# Shaping a minibinder against an FBD domain-containing protein

The target was an FBD domain-containing protein from the plant order Ericales, possibly a single domain of it. Its binding site combined a largely hydrophobic helical surface with an exposed strand edge.

Target sequence: MVPIFVSLLYWQKLKIFEARISPDVGCLVISQLADWCKNMTEIRLHGSVLMEREVTCLVEGLSGLKILDVCESTLSCAALGIMLDGRLKCVREINVLHCKFVGNNGEDARADYLDFRVFRDEMLEKACGMKSLKKFVHCLEGTCLHCKNRSSENK

Starting binder, 69 residues: MSEKEKLVILLWQLISELMKQIIKKKDKKLEKILRFAFDDGGKPGILEFRVTVEKDDDDDYRVKIEELN

The two are predicted to dock like this:
């Protein structure tokens, strides 16, 4: 509704967006991209905070997205699940390397080792189920191990 | 309007202006520094962002925003 971005023609041509900005600003940026920049193919938002709401905007609004890179960000566990739920039909690469994962109460998901292993195994299974996904870059092994050349673990 | 909403508006306005200038000037890449003055609970500050807009040979655009502080 706000006409700050009055020319849809310009925004339809925006294909690649990369930013490292303060976490609180990221949610507003994500909503603008999802509402107006429908032809985005690559988004890199480093050092951001992404919860269910932000990621839902991305998967519902940017169906043509090929690369989603949110490394070094804070993600809710549910947000990662939404990234991997198959609605991103065209995505080839998801990068969540060095992310902090938080649960429903904001607690660090790595604090309970057994629960985190269950979460890890669930996310890896969801990633394997995504037809288009070629590269899943992560450090879900709980000790922040360096990823090798293969992102989808168990190379 | 919050300080963060003001910043987002200014960033999008700058991106739009740079895209228009690229078309008008037939450039491939422009960048500008956005300086945003804010008040954090009575403690004034300035954030600086480098905003880069680049057009490729297919008339598609790339945007990069880098905080400089």
């Amino acid at each position: 509704m706000v006409p700050i971005f009055v020319s849809l023609l310009y925004w339809q041509k925006l294909k690649i967006f990369e930013a490292r900005i303060s976490p609180d600003v990221g949610c507003l940026v994500i909503s603008q991209l999802a509402d107006w920049c429908k032809n985005m193919t690559e988004i890199r938002l480093h050092g951001s905070v992404l919860m269910e709401r932000e990621v839902t905007c991305l998967v519902e609004g940017l169906s043509g997205l090929k690369i989603l890179d949110v490394c070094e960000s804070t993600l809710s566990c549910a947000a990662l699940g939404i990234m991997l739920d198959g609605r991103l039909k065209c995505v080839r690469e998801i990068n969540v390397l060095h992310c902090k994962f938080v649960g429903n109460n904001g607690e660090d998901a790595r604090a309970d080792y057994l629960d985190f292993r269950v979460f890890r195994d669930e996310m890896l299974e969801k990633a394997c189920g995504m037809k288009s996904l070629k590269k899943f870059v992560h450090c879900l092994e709980g000790t922040c191990l360096h990823c090798k050349n293969r992102s989808s673990e168990n190379k | 309007m919050s300080e963060k909403e003001k910043l987002v508006i200014l960033l999008w306005q700058l991106i739009s202006e740079l895209m228009k200038q690229i078309i008008k000037k037939k450039d491939k890449k422009l960048e500008k520094i956005l300086r945003f003055a804010f008040d954090d609970g009575g403690k004034p500050g300035i954030l600086e962002f480098r905003v880069t807009v680049e057009k490729d040979d297919d008339d598609d655009y790339r945007v990069k925003i880098e905080e400089l502080n």

The binder's first helix lay against target Y10, W11 and the stretch from D24 to L33, while its third strand paired with the target backbone from K13 to R20. All structures and effects described here were computed, not measured.

Each candidate introduced swaps into the working design, initially the starting binder, and replaced it only if predicted to bind better.

## 1. W12F/D60N/V63I

The thing to know about W12F/D60N/V63I is that it weakened the predicted interaction. Binder F12 kept most of tryptophan's partners but lost target F5 and F17, and binder N60 gave up the salt bridge to target K15. Binder I63 preserved valine's contacts. No single swap could be blamed.

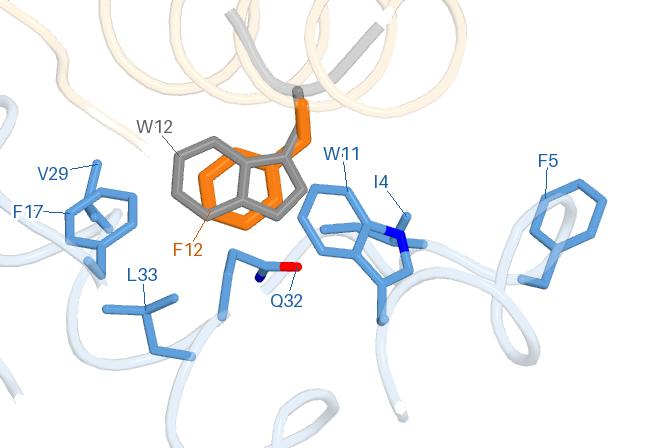
W12F beside target F5, W11, F17 and Q32, with the old side chain gray, the new one orange and target residues blue. Throughout, dashed lines are the polar contacts of just the one model drawn; only those that persist from model to model count as bonds in the text.

## 2. V8I/Y61D

Predicted binding after V8I/Y61D was much weaker. Both positions kept their contacts, but binder D60 lost its salt bridge to target K15. A short, charged aspartate was plausibly a poor substitute for an aromatic ring against target L14, although V8I may have contributed.

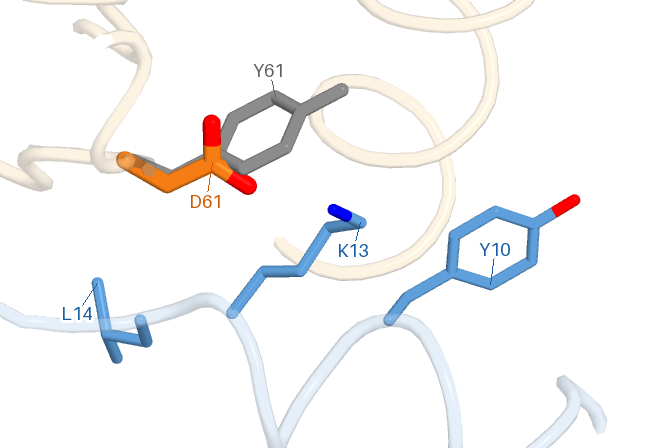
Y61D with target Y10, K13 and L14.

## 3. K4H/W12I/K64Y

The K4H/W12I/K64Y variant was predicted to leave the binder about as able to bind. Binder H4 lost the salt bridge to target D24, while binder Y64 still met target E18. Binder I12 retained target W11 and Q32, trading its other partners for P3 and I4. New contacts from binder V8 to target V25 and V29 may have offset the losses.

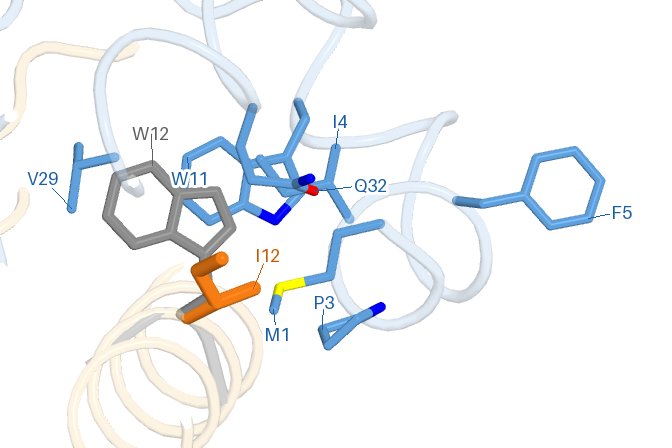
W12I with target P3, I4, W11 and Q32.

## 4. I23Y/R62L/I65K

For I23Y/R62L/I65K, the computed binding outlook was strongly negative. The binder could not be placed reliably, so its new contacts were unknown. Binder I65 had rested against target F17 and I21, where a charge would probably be costly, but the other swaps also altered residues that had touched target Y10 and I16.

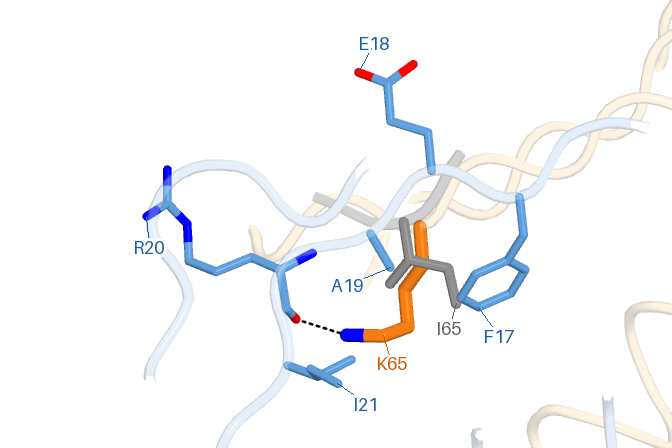
I65K with target residues F17 through I21.

## 5. E5K/I15L

What E5K/I15L did to predicted binding was weaken it. Binder position 5 still only grazed target L28, and binder L15 still met target W11. Nearby, binder W12 lost target F17 and binder S16 lost target W11, so leucine's different branching may have disturbed its neighbours.

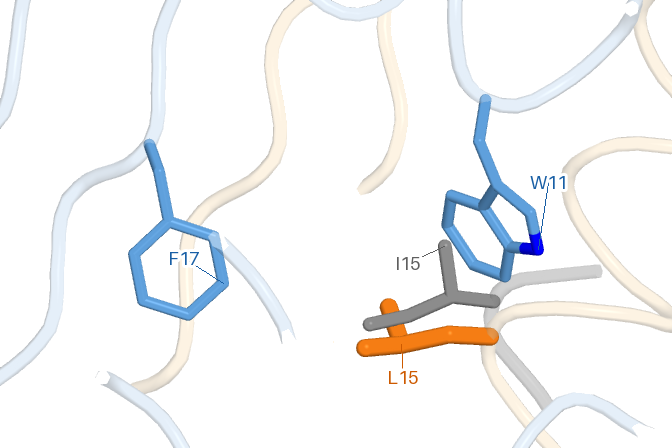
I15L with target W11 and F17.

## 6. W12L/K20I/K64N

Modelling W12L/K20I/K64N suggested essentially unchanged binding. Binder L12 retained only target W11 and Q32, binder I20 stayed on target Y10, and binder N64 drew away from target E18. Possibly in compensation, binder V8, M19 and Y61 gained contacts with target V29, L14 and Y10, respectively.

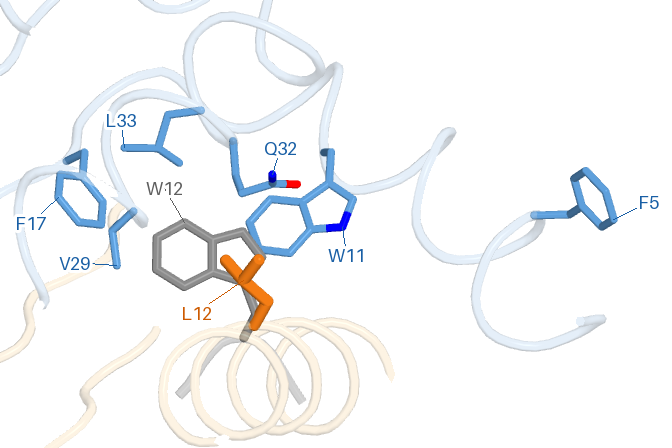
W12L with target W11, V29, Q32 and L33.

## 7. W12F/E66L

The point about W12F/E66L is that it strengthened the predicted interaction, and this candidate became the working design. Binder F12 kept target W11, V29, Q32 and L33. Binder E66 had lacked a steady partner, whereas leucine lay against target R20, presumably along the nonpolar part of its side chain. Since W12F also appeared in the weaker first candidate, E66L was the likelier contributor, though it was not isolated.

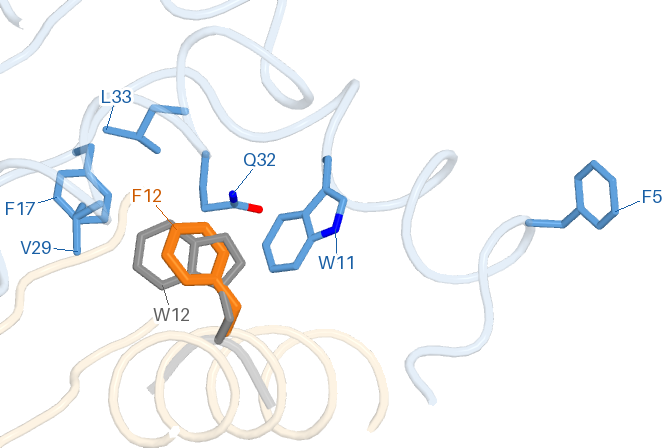
W12F with target W11, V29, Q32 and L33.

## 8. K4E/S16L/D60N

Predicted binding after K4E/S16L/D60N was about the same. The salt bridges to target D24 and K15 disappeared, and binder E4 now faced a like charge. Binder L16 reached beyond target W11 to S7 and Y10, perhaps balancing those costs. Neither salt bridge seemed indispensable.

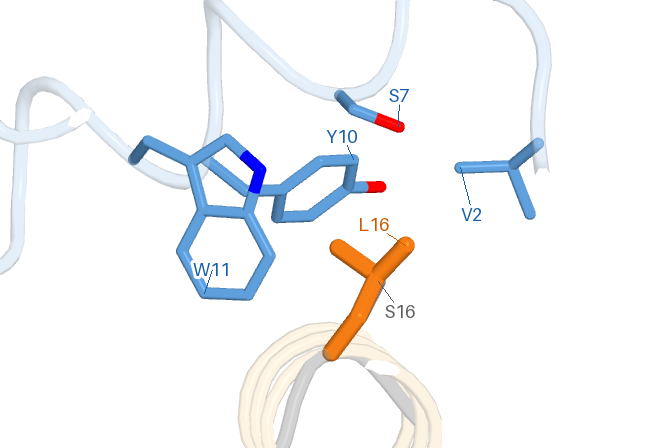
S16L with target S7, Y10 and W11.

## 9. K4R/S16Y/D60W

The K4R/S16Y/D60W variant was expected to bind about as well as the working design. Binder R4 kept the salt bridge to target D24, and binder Y16 added target S7 and Y10. Binder W60 spread over target K13, K15 and N39, while binder D56 took over the salt bridge to K15. The broader contact brought no evident benefit.

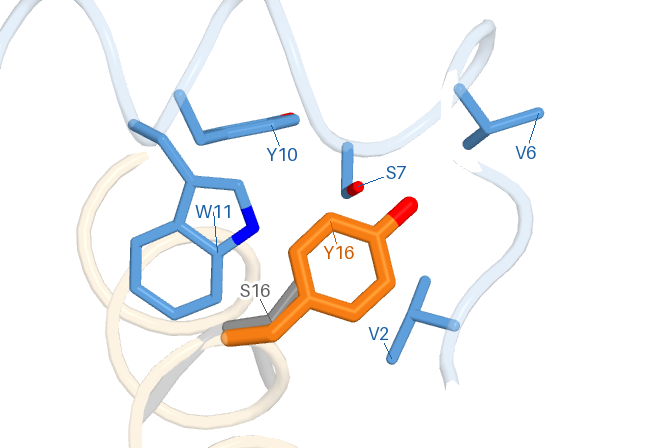
S16Y with target S7, Y10 and W11.

## 10. F12L/S16K

For F12L/S16K, the computed binding outlook was likely neutral. Binder L12 lost target V29 and L33 but held W11 and Q32, while binder K16 added target Y10. As in earlier candidates, position 12 appeared to tolerate a smaller hydrophobic side chain.

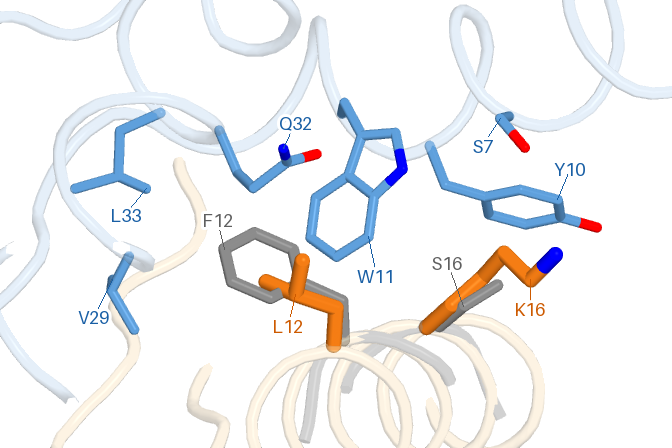
F12L/S16K with target Y10, W11, V29, Q32 and L33.

## 11. L7W/D59W

What L7W/D59W did to modelled binding was weaken it sharply. Binder W7 reached target I21 as well as V25, while binder position 59 still only brushed target K13. Elsewhere, binder V8, L66 and E67 lost their packing against target V29, R20 and I21, respectively. The bulky ring at position 7 may have wedged the surfaces apart.

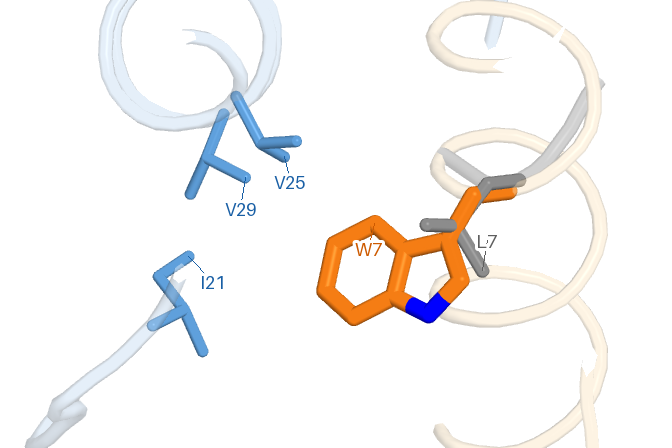
L7W with target I21, V25 and V29.

## 12. M19W/V63W

Modelling M19W/V63W suggested far poorer binding. Both new tryptophans touched target W11, and binder position 19 lost target L14. Contacts also shifted along the helix, where binder K4 lost its salt bridge and binder L7 left target V25. Two large rings probably crowded a region that methionine and valine had already filled.

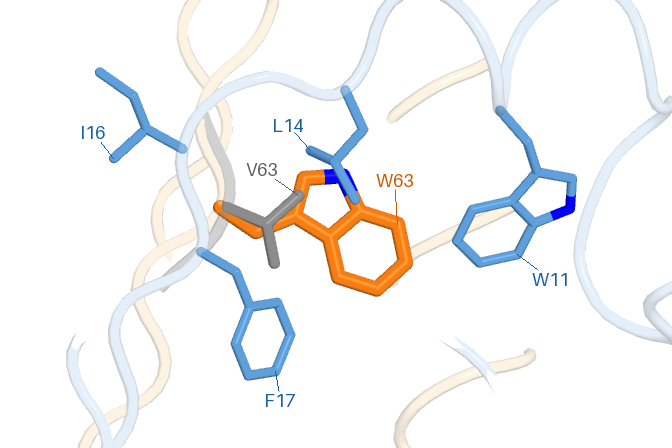
V63W with target W11, L14, I16 and F17.

## 13. F12E/K20Y/L66E

The thing to know about F12E/K20Y/L66E is that it greatly weakened the predicted interaction. Binder E12 lost target W11, V29 and L33, keeping only Q32, as might be expected of a charge in a hydrophobic patch. Binder E66 scarcely reached target R20 despite their opposite charges. Binder Y20 added target V2 without rescuing the candidate.

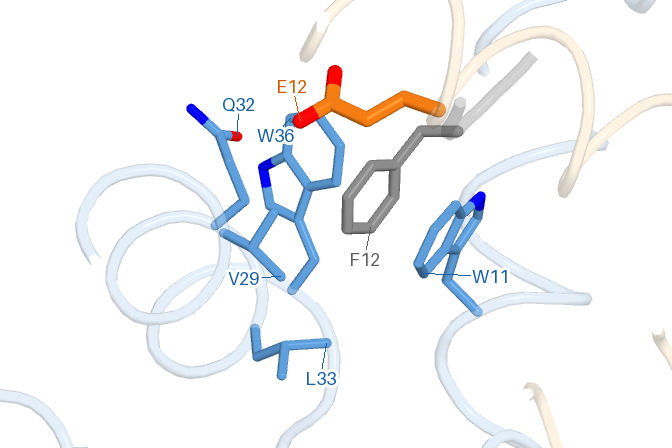
F12E with target W11, V29, Q32 and L33.

## 14. S16D/Y61F/E67K

Predicted binding after S16D/Y61F/E67K was stronger, and all three swaps entered the working design. Where serine had simply touched target W11, binder D16 hydrogen-bonded to it and to both the side chain and backbone of target S7. Binder F61 gained target Y10 but lost a backbone hydrogen bond to target I16. Binder K67 gave up hydrogen bonds to target R20 and S22, and binder L66 also left R20. The aspartate's new bonds offered a plausible, though unproven, explanation for the gain.

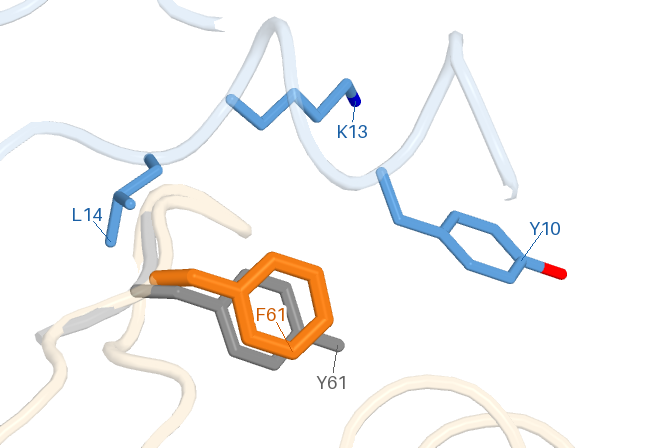
Y61F with target Y10, K13 and L14.

## 15. L11F/Q13P/K67F

The L11F/Q13P/K67F variant was predicted to leave the binder far less able to bind. Binder F11 stayed on target I21, but binder L7 and F49 lost it, and binder F67 remained peripheral. Binder position 13 had no steady target contact before or after. Proline there may have distorted the helix, or the larger F11 may have displaced its neighbours.

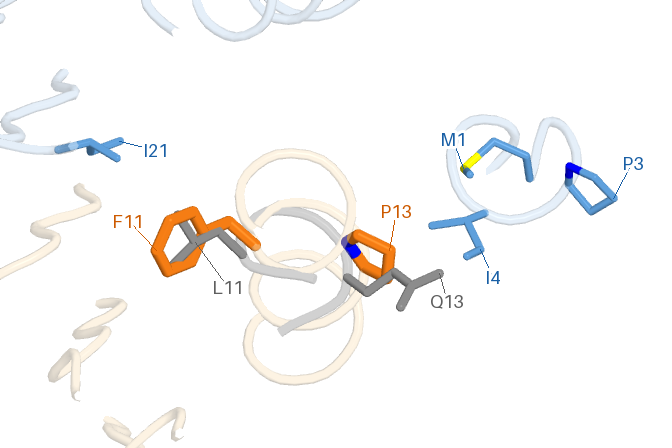
L11F/Q13P with target M1, P3, I4 and I21.

## 16. Q13M/K64P

For Q13M/K64P, the computed binding outlook was strongly negative. Binder M13 stayed clear of the target and binder P64 still touched target E18. However, binder I65 lost its backbone hydrogen bond to target R20 and its contact with target I21. Proline's constrained backbone probably disrupted the strand pairing.

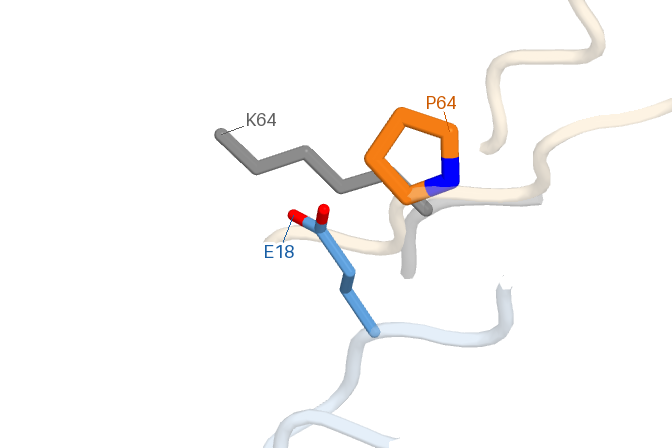
K64P with target E18.

## 17. Q21E/D27L/F49H

What Q21E/D27L/F49H did to predicted binding was weaken it severely. Binder positions 21 and 27 lay outside the interface. Binder F49 had covered target I21, whereas histidine merely skimmed target R20. Binder L7 and L11 also lost target I21, suggesting that the more polar ring loosened a hydrophobic cluster.

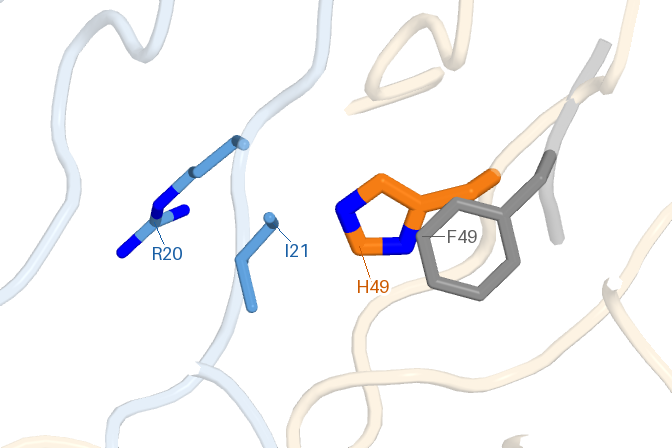
F49H with target R20 and I21.

## The final design

Candidate 14 was the best overall, carrying W12F/S16D/Y61F/E66L/E67K. It was predicted to bind better than the starting binder, and its interface was modelled with confidence.

Final sequence: MSEKEKLVILLFQLIDELMKQIIKKKDKKLEKILRFAFDDGGKPGILEFRVTVEKDDDDDFRVKILKLN

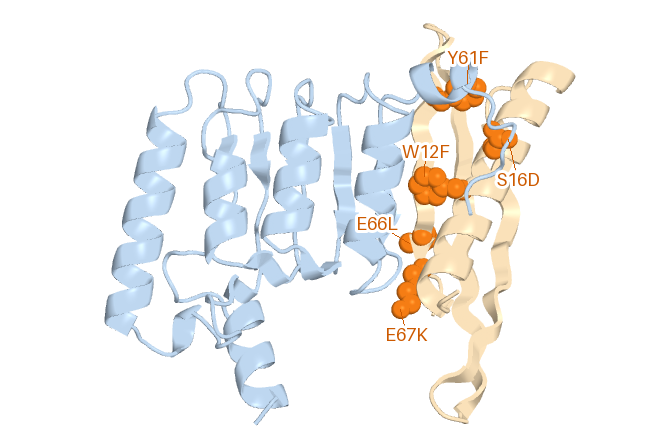
The final complex, with the target pale blue, the binder pale orange and side chains that differ from the start as orange spheres.

## What this target wants from a binder

The predictions favored a mostly hydrophobic helix face beside a paired strand. On the helix, binder V8 met target V25, L28 and V29, while binder I15, M19 and I23 covered the surface around target Y10 and W11. Binder position 12 suited a hydrophobic residue, with phenylalanine in the best design and tryptophan, leucine and isoleucine tolerated. Position 16 accepted varied side chains, but the best design used aspartate to hydrogen-bond with target S7 and W11.

On the strand, the predictions favored an aromatic residue at binder position 61, valine at 63 and isoleucine at 65, each combining backbone hydrogen bonds with nonpolar contact. Binder L7, L11 and F49 joined I65 around target I21. The salt bridges from binder positions 4 and 60 appeared more expendable.

Because swaps came in groups, individual penalties remained inferences. The predictions argued against charges at binder positions 12, 61 and 65, tryptophan at 7, 19 and 63, a polar ring at 49, and proline within the binding helix or strand.